Engineer: Which surface of the target does this antibody Fv cover?

Analyst: The target is a bacterial winged helix-turn-helix transcriptional regulator. The Fv covers one side of a helix and the neighbouring strands and loop, a surface rich in arginine and lysine. All structures and outcomes here are computed predictions, untested by experiment.

Engineer: The target sequence is: MLDDDPVFKALADPVRRLLLDLLFAQDGRSLGELDAAVNEHTEMTRFGVSKHLRQLENAGLVLTRKRGRTKHHYLNPVPIQQIHQRWIGKYTERAGIASVLLGMKEHLEQSPDEPKRPGHEPKDES

The starting Fv, numbered sequentially along each chain, is: VH: EVQLVQSGAEVKKPGESLKISCKGSGYNFGLDSIGWVRQMPGKGLEWMGLIDLFLNVTEYSPSFQGQVTISADKSITTAYLQWSSLKASDTAMYYCARLEFTLDETSISWGQGTLVTVSS VL: DIVMTQTPLSSPVTLGQPASISCRSSQSLVMEDGTNDLSWLQQRPGQPPRLLIYEASNRASGVPDRFSGSGAGTDFTLKISRVEAEDVGVYYCMQTYELPYTFGGGTKVEIK

This is the structural model for those sequences.
Amino acid sequence: MLDDDPVFKALADPVRRLLLDLLFAQDGRSLGELDAAVNEHTEMTRFGVSKHLRQLENAGLVLTRKRGRTKHHYLNPVPIQQIHQRWIGKYTERAGIASVLLGMKEHLEQSPDEPKRPGHEPKDES
Amino acid sequence: EVQLVQSGAEVKKPGESLKISCKGSGYNFGLDSIGWVRQMPGKGLEWMGLIDLFLNVTEYSPSFQGQVTISADKSITTAYLQWSSLKASDTAMYYCARLEFTLDETSISWGQGTLVTVSS
Amino acid sequence: DIVMTQTPLSSPVTLGQPASISCRSSQSLVMEDGTNDLSWLQQRPGQPPRLLIYEASNRASGVPDRFSGSGAGTDFTLKISRVEAEDVGVYYCMQTYELPYTFGGGTKVEIK
């Protein structure tokens, strides 16, 4: 889990998550395009957008390419996929199993003399 | 650390094929570009082309378009430079280079070189 | 293709003295953000190239501070403030502004 700390820190900011969503929707954007798109949602200077983008790049979530006068930025989803595979996925799988088991329990308890089921607390697993 | 390890020296005859390799380690091979550079004996450096492994694009210098093939196998983190029919003028040292561009930096890491000698 | 012109071709230098190498590009290397996409490489005898300077003036990791780069647009300079025996070799400028990337012709630095 220590290897994933930079990615978690990078994801812990709503502007950085917005930037990732913007690149997911349209990859290969310039800083100017990203600045314009961020400012449709929140007021931020181009310097502030650049700072967030740099933090995403340092975490391995954004890649940069140069073409002529302009830099273009790309989403790298691999670190997120790796965290899902190594850690988060087991919790969502367990939560899915718990939902199935609760459904089965409710079905079996609807026999001719069935009691009403008290509230179930589904586990929040991922 | 970033390391690029190239295949060993080759002695070939004109008309023979050749494929030399460049194996990358210490970084995520599939996220960067690998370029190839020729250095003829006693001469300067010449850019041959590159493969961008993230965007899956190959680009050649005009002087080398159609003369060589650049490729890679991401599963073994290896890039290749290939001739279908060598000429004596292909005698040179060949370097691979990993190119990484960020917002703030340019980083270029070089392989040790592969000497190719083509003589009849 | 961007043509890179390097001078001088050879720079014999007394040990401990400065050396200066010029590079001129056939077009501006200025990026939209104002940086210059020009690198300097060192090739010691029998060795592969090594990145010294990127973006005209930034030293790569592990490069001694006696190496400095300057310039902008089309004119760039690499300076070695006090040449040491280990600095013998050929120096190249390289543009990474657009493909195909191109190199200067090289400058041989040697101790006289």

What does heavy-chain L31->W / light-chain M31->I do?

Analyst: The leucine rests against target L63 and N76, the methionine against target K66, R69 and T70. This variant underperforms the start in silico. Tryptophan keeps the leucine's contacts, but isoleucine only grazes target R69 and K71. Lost loop packing may be responsible, though neither swap is isolated.

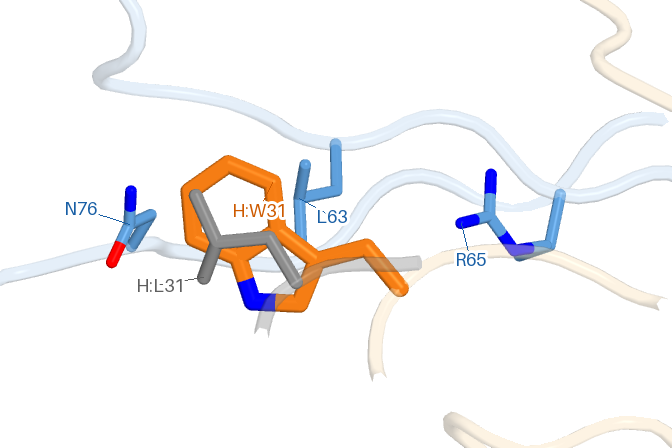
Heavy-chain L31->W beside target L63, R65 and N76, with the old side chain gray, the new one orange and target residues blue. Each close-up shows one of several predicted models, with close polar atoms joined by dashes; the text follows the consensus of the predictions, so the two can differ.

Engineer: And heavy-chain F101->Y / D104->L?

Analyst: The phenylalanine lies against target K66, and the aspartate forms a salt bridge with target R54. The modelled interaction gets weaker. Tyrosine adds target T64 and R65, and leucine touches target R54 and N58. However, the salt bridge goes, and heavy-chain L103 loses target K71 and H73, which may outweigh the gains.

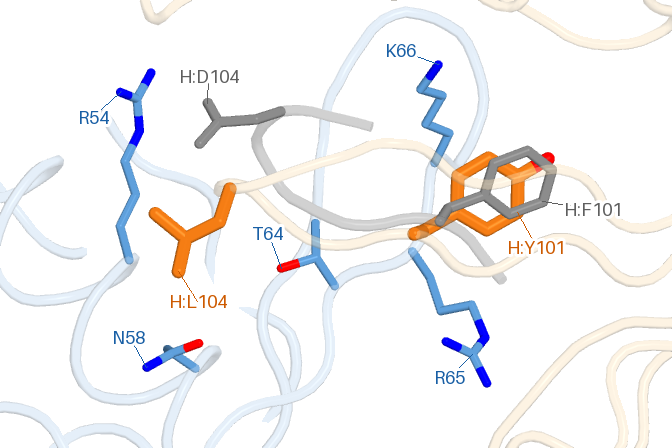
Heavy-chain F101->Y / D104->L with target R54, N58, T64, R65 and K66.

Engineer: What about heavy-chain L31->I / light-chain Y97->F?

Analyst: The leucine contacts target L63 and N76, and the tyrosine meets target R69. The prediction is about level with the start. Isoleucine gives up target N76 while phenylalanine keeps target R69, suggesting that neither the lost contact nor the tyrosine hydroxyl is essential.

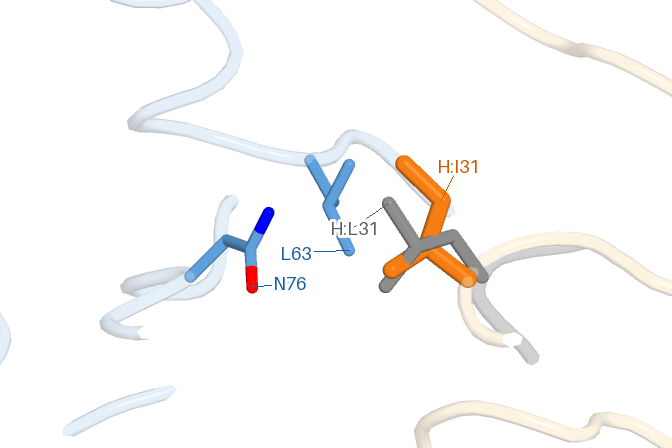
Heavy-chain L31->I with target L63 and N76.

Engineer: How does heavy-chain L103->R fare?

Analyst: This CDR-H3 leucine nestles among target L53, R54, E57 and H73, with backbone hydrogen bonds to target E57 and K71. The swap underperforms in silico. Arginine merely brushes target E57, probably because a long, charged side chain fits poorly where leucine packs.

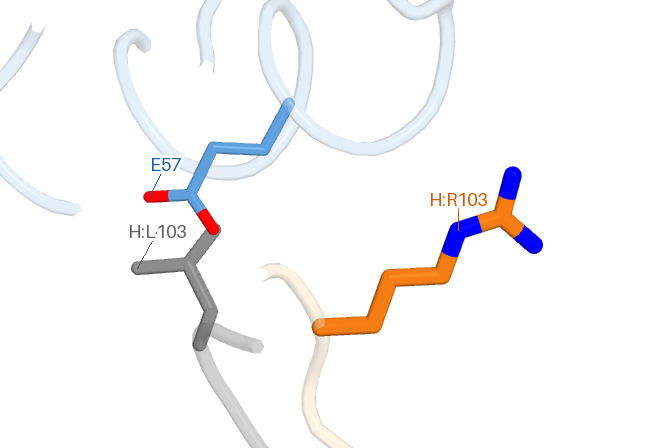
Heavy-chain L103->R near target E57, with the old binder overlaid on the new pose.

Engineer: And light-chain D37->E / Y97->S?

Analyst: The aspartate pairs with target K66, and the tyrosine leans on target R69. Predicted binding hardly changes. Glutamate reaches both target K66 and K71. Serine makes little contact, but the backbones of light-chain S28 and V30 now hydrogen-bond to target R69. Gains and losses may cancel.

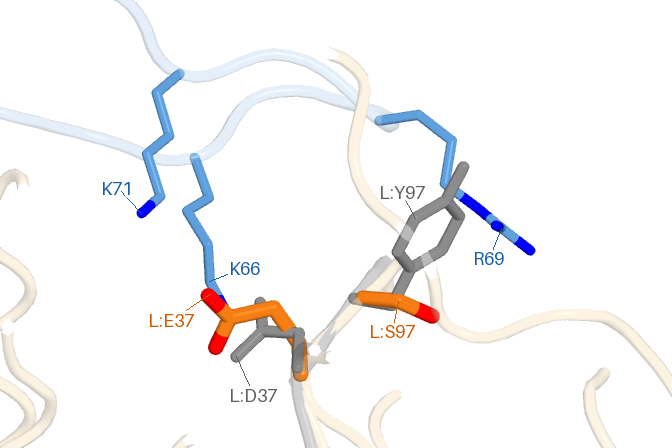
Light-chain D37->E / Y97->S with target K66, R69 and K71, the old binder overlaid on the new pose.

Engineer: What happens with heavy-chain D104->T?

Analyst: The aspartate pairs with target R54. In silico, the variant roughly matches the start. Threonine only skims target R54 and K71, and light-chain D33 loses its salt bridge to target K71, so both charge pairs seem dispensable here.

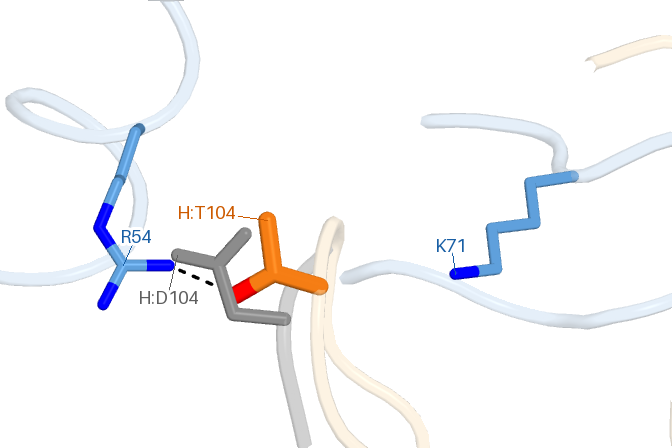
Heavy-chain D104->T with target R54 and K71.

Engineer: And heavy-chain D32->G / V57->E?

Analyst: The aspartate grazes target R65, and the valine has no lasting contact. The modelled interaction gets stronger, making this the running best. Glycine still grazes target R65, while glutamate forms a salt bridge with target R67. That pair plausibly helps, even as light-chain D33 lets go of target K71, but the swaps' contributions cannot be separated.

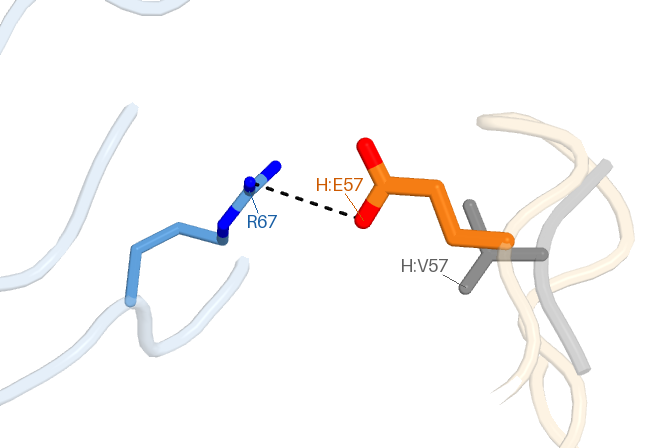
Heavy-chain V57->E with target R67.

Engineer: On that background, what does heavy-chain L31->I / D104->T do?

Analyst: The leucine touches target L63 and N76, and the aspartate pairs with target R54. The variant underperforms the running best in silico. Isoleucine loses target N76, and threonine loses the salt bridge. Both swaps appear in earlier neutral variants, so small losses may add up, or the changed background may matter.

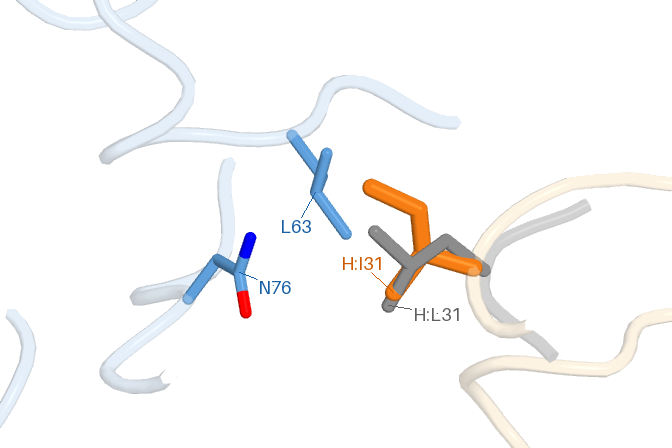
Heavy-chain L31->I beside target L63 and N76.

Engineer: What about heavy-chain L31->D / L55->V?

Analyst: The first leucine contacts target L63 and N76, the second target Y74. The modelled interaction gets much weaker. The new aspartate pairs with target R65, which heavy-chain D52 releases. Valine scarcely reaches target Y74, and heavy-chain F54 leaves target L63. The variant apparently sacrifices hydrophobic packing while only exchanging one salt bridge for another.

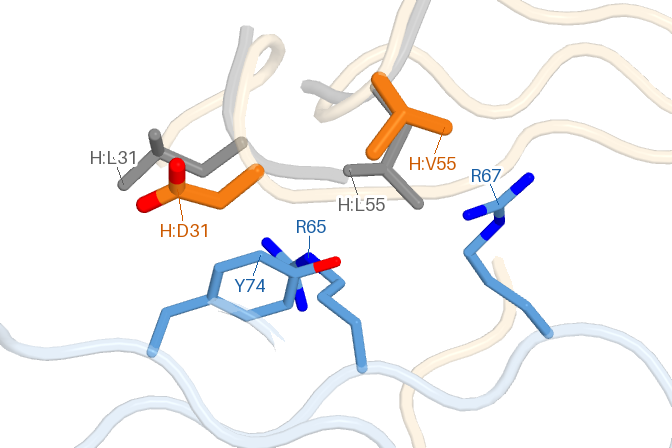
Heavy-chain L31->D / L55->V with target R65, R67 and Y74, the old binder overlaid on the new pose.

Engineer: And heavy-chain S33->I / light-chain E32->D?

Analyst: In the running best, the serine brushes target R65 and the glutamate rests on target T70. This variant outperforms it in silico, and both swaps carry forward. Isoleucine packs against target R65. Aspartate makes a salt bridge and a backbone hydrogen bond with target R69, plus a hydrogen bond to target T70. Either the added nonpolar bulk or the shorter acid's fit could explain the gain.

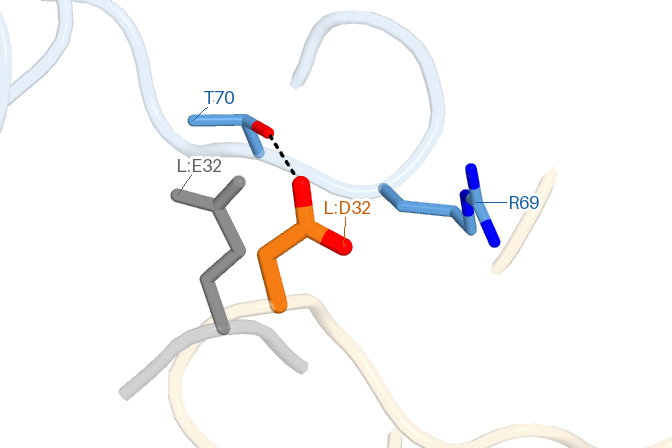
Light-chain E32->D with target R69 and T70.

Engineer: How does heavy-chain G32->A fare?

Analyst: The glycine has only a glancing contact with target R65. The prediction is essentially unchanged. Alanine's contact is equally faint, so its methyl group seems to add nothing, and glycine stays.

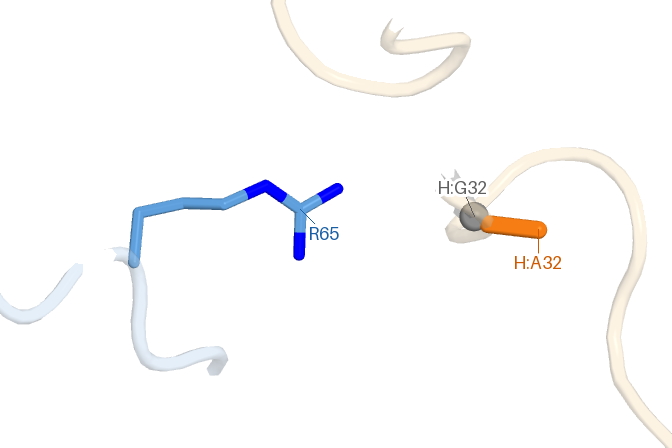
Heavy-chain G32->A with target R65.

Engineer: And heavy-chain L55->K?

Analyst: The leucine now lies against target R65 and Y74. With lysine, the modelled interaction gets weaker. Both contacts fade, and heavy-chain E57 loses its salt bridge to target R67. Poorer packing and a positive charge near arginines are likely causes.

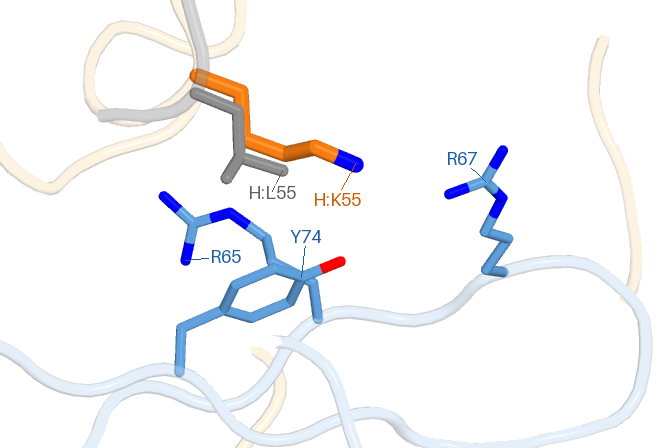
Heavy-chain L55->K with target R65, R67 and Y74.

Engineer: What does light-chain Y97->A do?

Analyst: The tyrosine sits against target R69. Alanine outperforms it in silico and joins the running best. It hardly touches the target, but the backbones of light-chain S28 and V30 hydrogen-bond to target R69, while light-chain D32 loses its salt bridge and light-chain M31 some packing. Removing the ring may let the arginine settle against CDR-L1. The earlier serine variant gains the same bonds without improving, so its partner swap, its background or serine itself may matter.

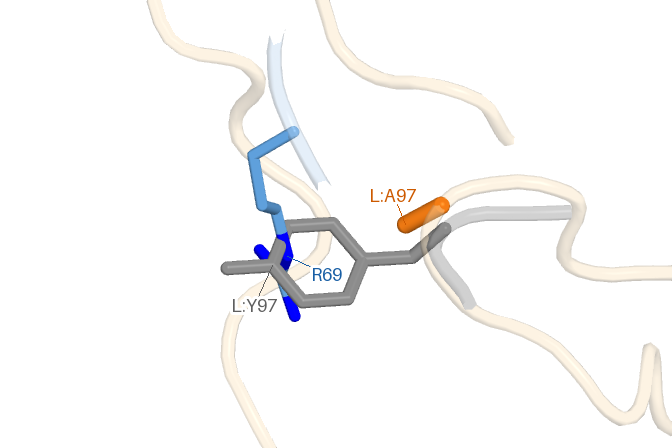
Light-chain Y97->A with target R69.

Engineer: And light-chain S28->E / Y101->Q?

Analyst: The serine's backbone bonds to target R69, and the tyrosine grazes target K66. In silico, this underperforms by a wide margin. Glutamate keeps the backbone bond, while glutamine makes no stable contact. Farther away, heavy-chain L103 loses target E57 and heavy-chain D104 its packing with target R54. The Fv may shift on the helix, though the local contacts do not explain why.

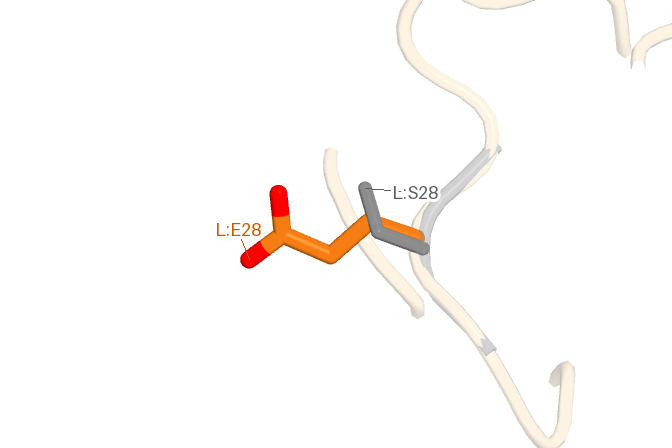
Light-chain S28->E, with the old binder overlaid on the new pose and no target residue near enough to draw.

Engineer: What about heavy-chain E57->V / light-chain T96->W?

Analyst: The glutamate pairs with target R67, and the threonine hydrogen-bonds to target K66 through backbone and side chain. The prediction stays about level, so the running best stands. Valine loses the salt bridge, and tryptophan keeps only the backbone bond. Light-chain M31 regains target K66, perhaps compensating.

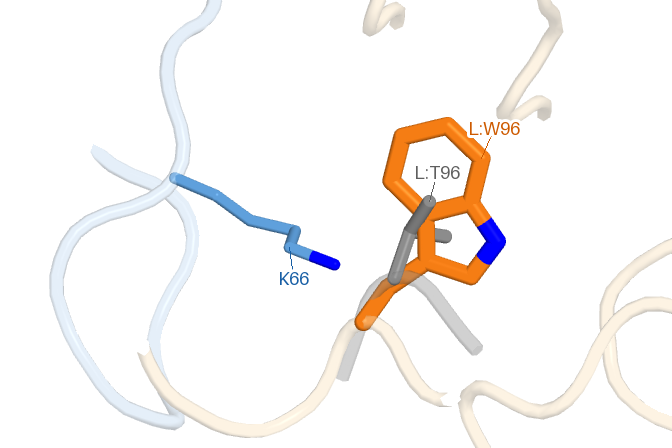
Light-chain T96->W with target K66.

Engineer: And heavy-chain L55->I / E57->V?

Analyst: The leucine contacts target R65 and Y74, and the glutamate pairs with target R67. Here the modelled interaction gets weaker. Isoleucine keeps only target Y74, and valine has no lasting contact. Since the same valine is tolerated in the previous variant, isoleucine's different branching may contribute.

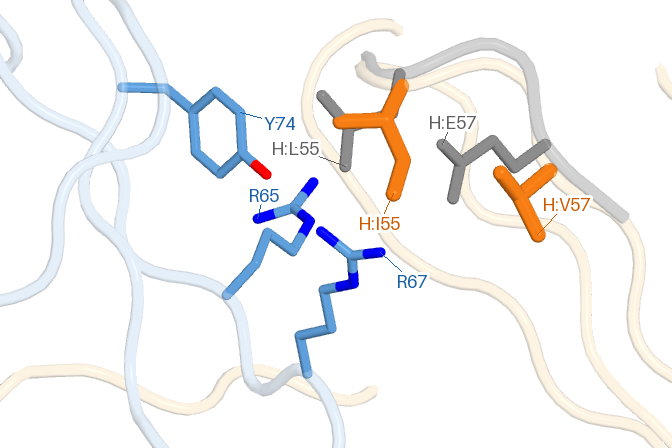
Heavy-chain L55->I / E57->V with target R65, R67 and Y74.

Engineer: Which design is best overall?

Analyst: The one carrying heavy-chain D32->G / S33->I / V57->E and light-chain E32->D / Y97->A. It far outperforms the start in silico, with a confidently predicted interface. Its sequence is: VH: EVQLVQSGAEVKKPGESLKISCKGSGYNFGLGIIGWVRQMPGKGLEWMGLIDLFLNETEYSPSFQGQVTISADKSITTAYLQWSSLKASDTAMYYCARLEFTLDETSISWGQGTLVTVSS VL: DIVMTQTPLSSPVTLGQPASISCRSSQSLVMDDGTNDLSWLQQRPGQPPRLLIYEASNRASGVPDRFSGSGAGTDFTLKISRVEAEDVGVYYCMQTAELPYTFGGGTKVEIK

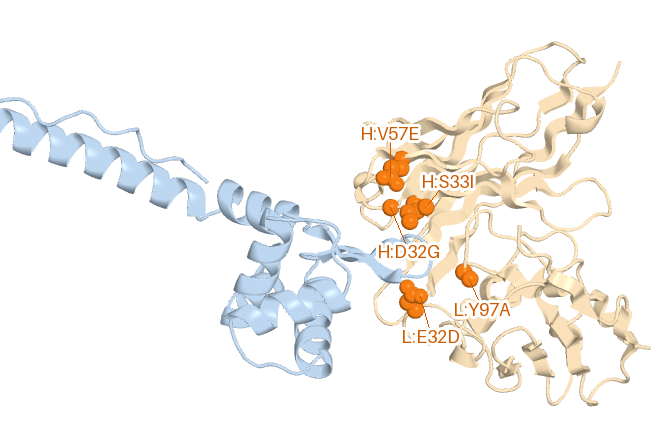
The final complex, with the target pale blue, the binder pale orange and side chains that differ from the start as orange spheres.

Engineer: So what does this target want from a binder?

Analyst: The predictions favor closely fitted hydrophobic side chains at two sites. Heavy-chain L103 sits between the target's helix and its H73, while heavy-chain L31, I33, F54 and L55 cover target L63, R65 and Y74.

Around these, they favor acids facing the target's basic residues: heavy-chain D52, E57 and D104 meet target R65, R67 and R54, and light-chain D37, E55 and E98 meet target K66, K71 and R69, respectively. Not every pair appears essential. At the target's loop, they favor a small alanine at light-chain 97, with light-chain S28, V30 and D32 offering backbone hydrogen bonds to target R69.

They argue against positive charges at heavy-chain 55 and 103. Less certainly, because the swaps come in pairs, they also disfavor trimming the hydrophobic cover at heavy-chain 31 and 55, or changing light-chain S28 and Y101 together.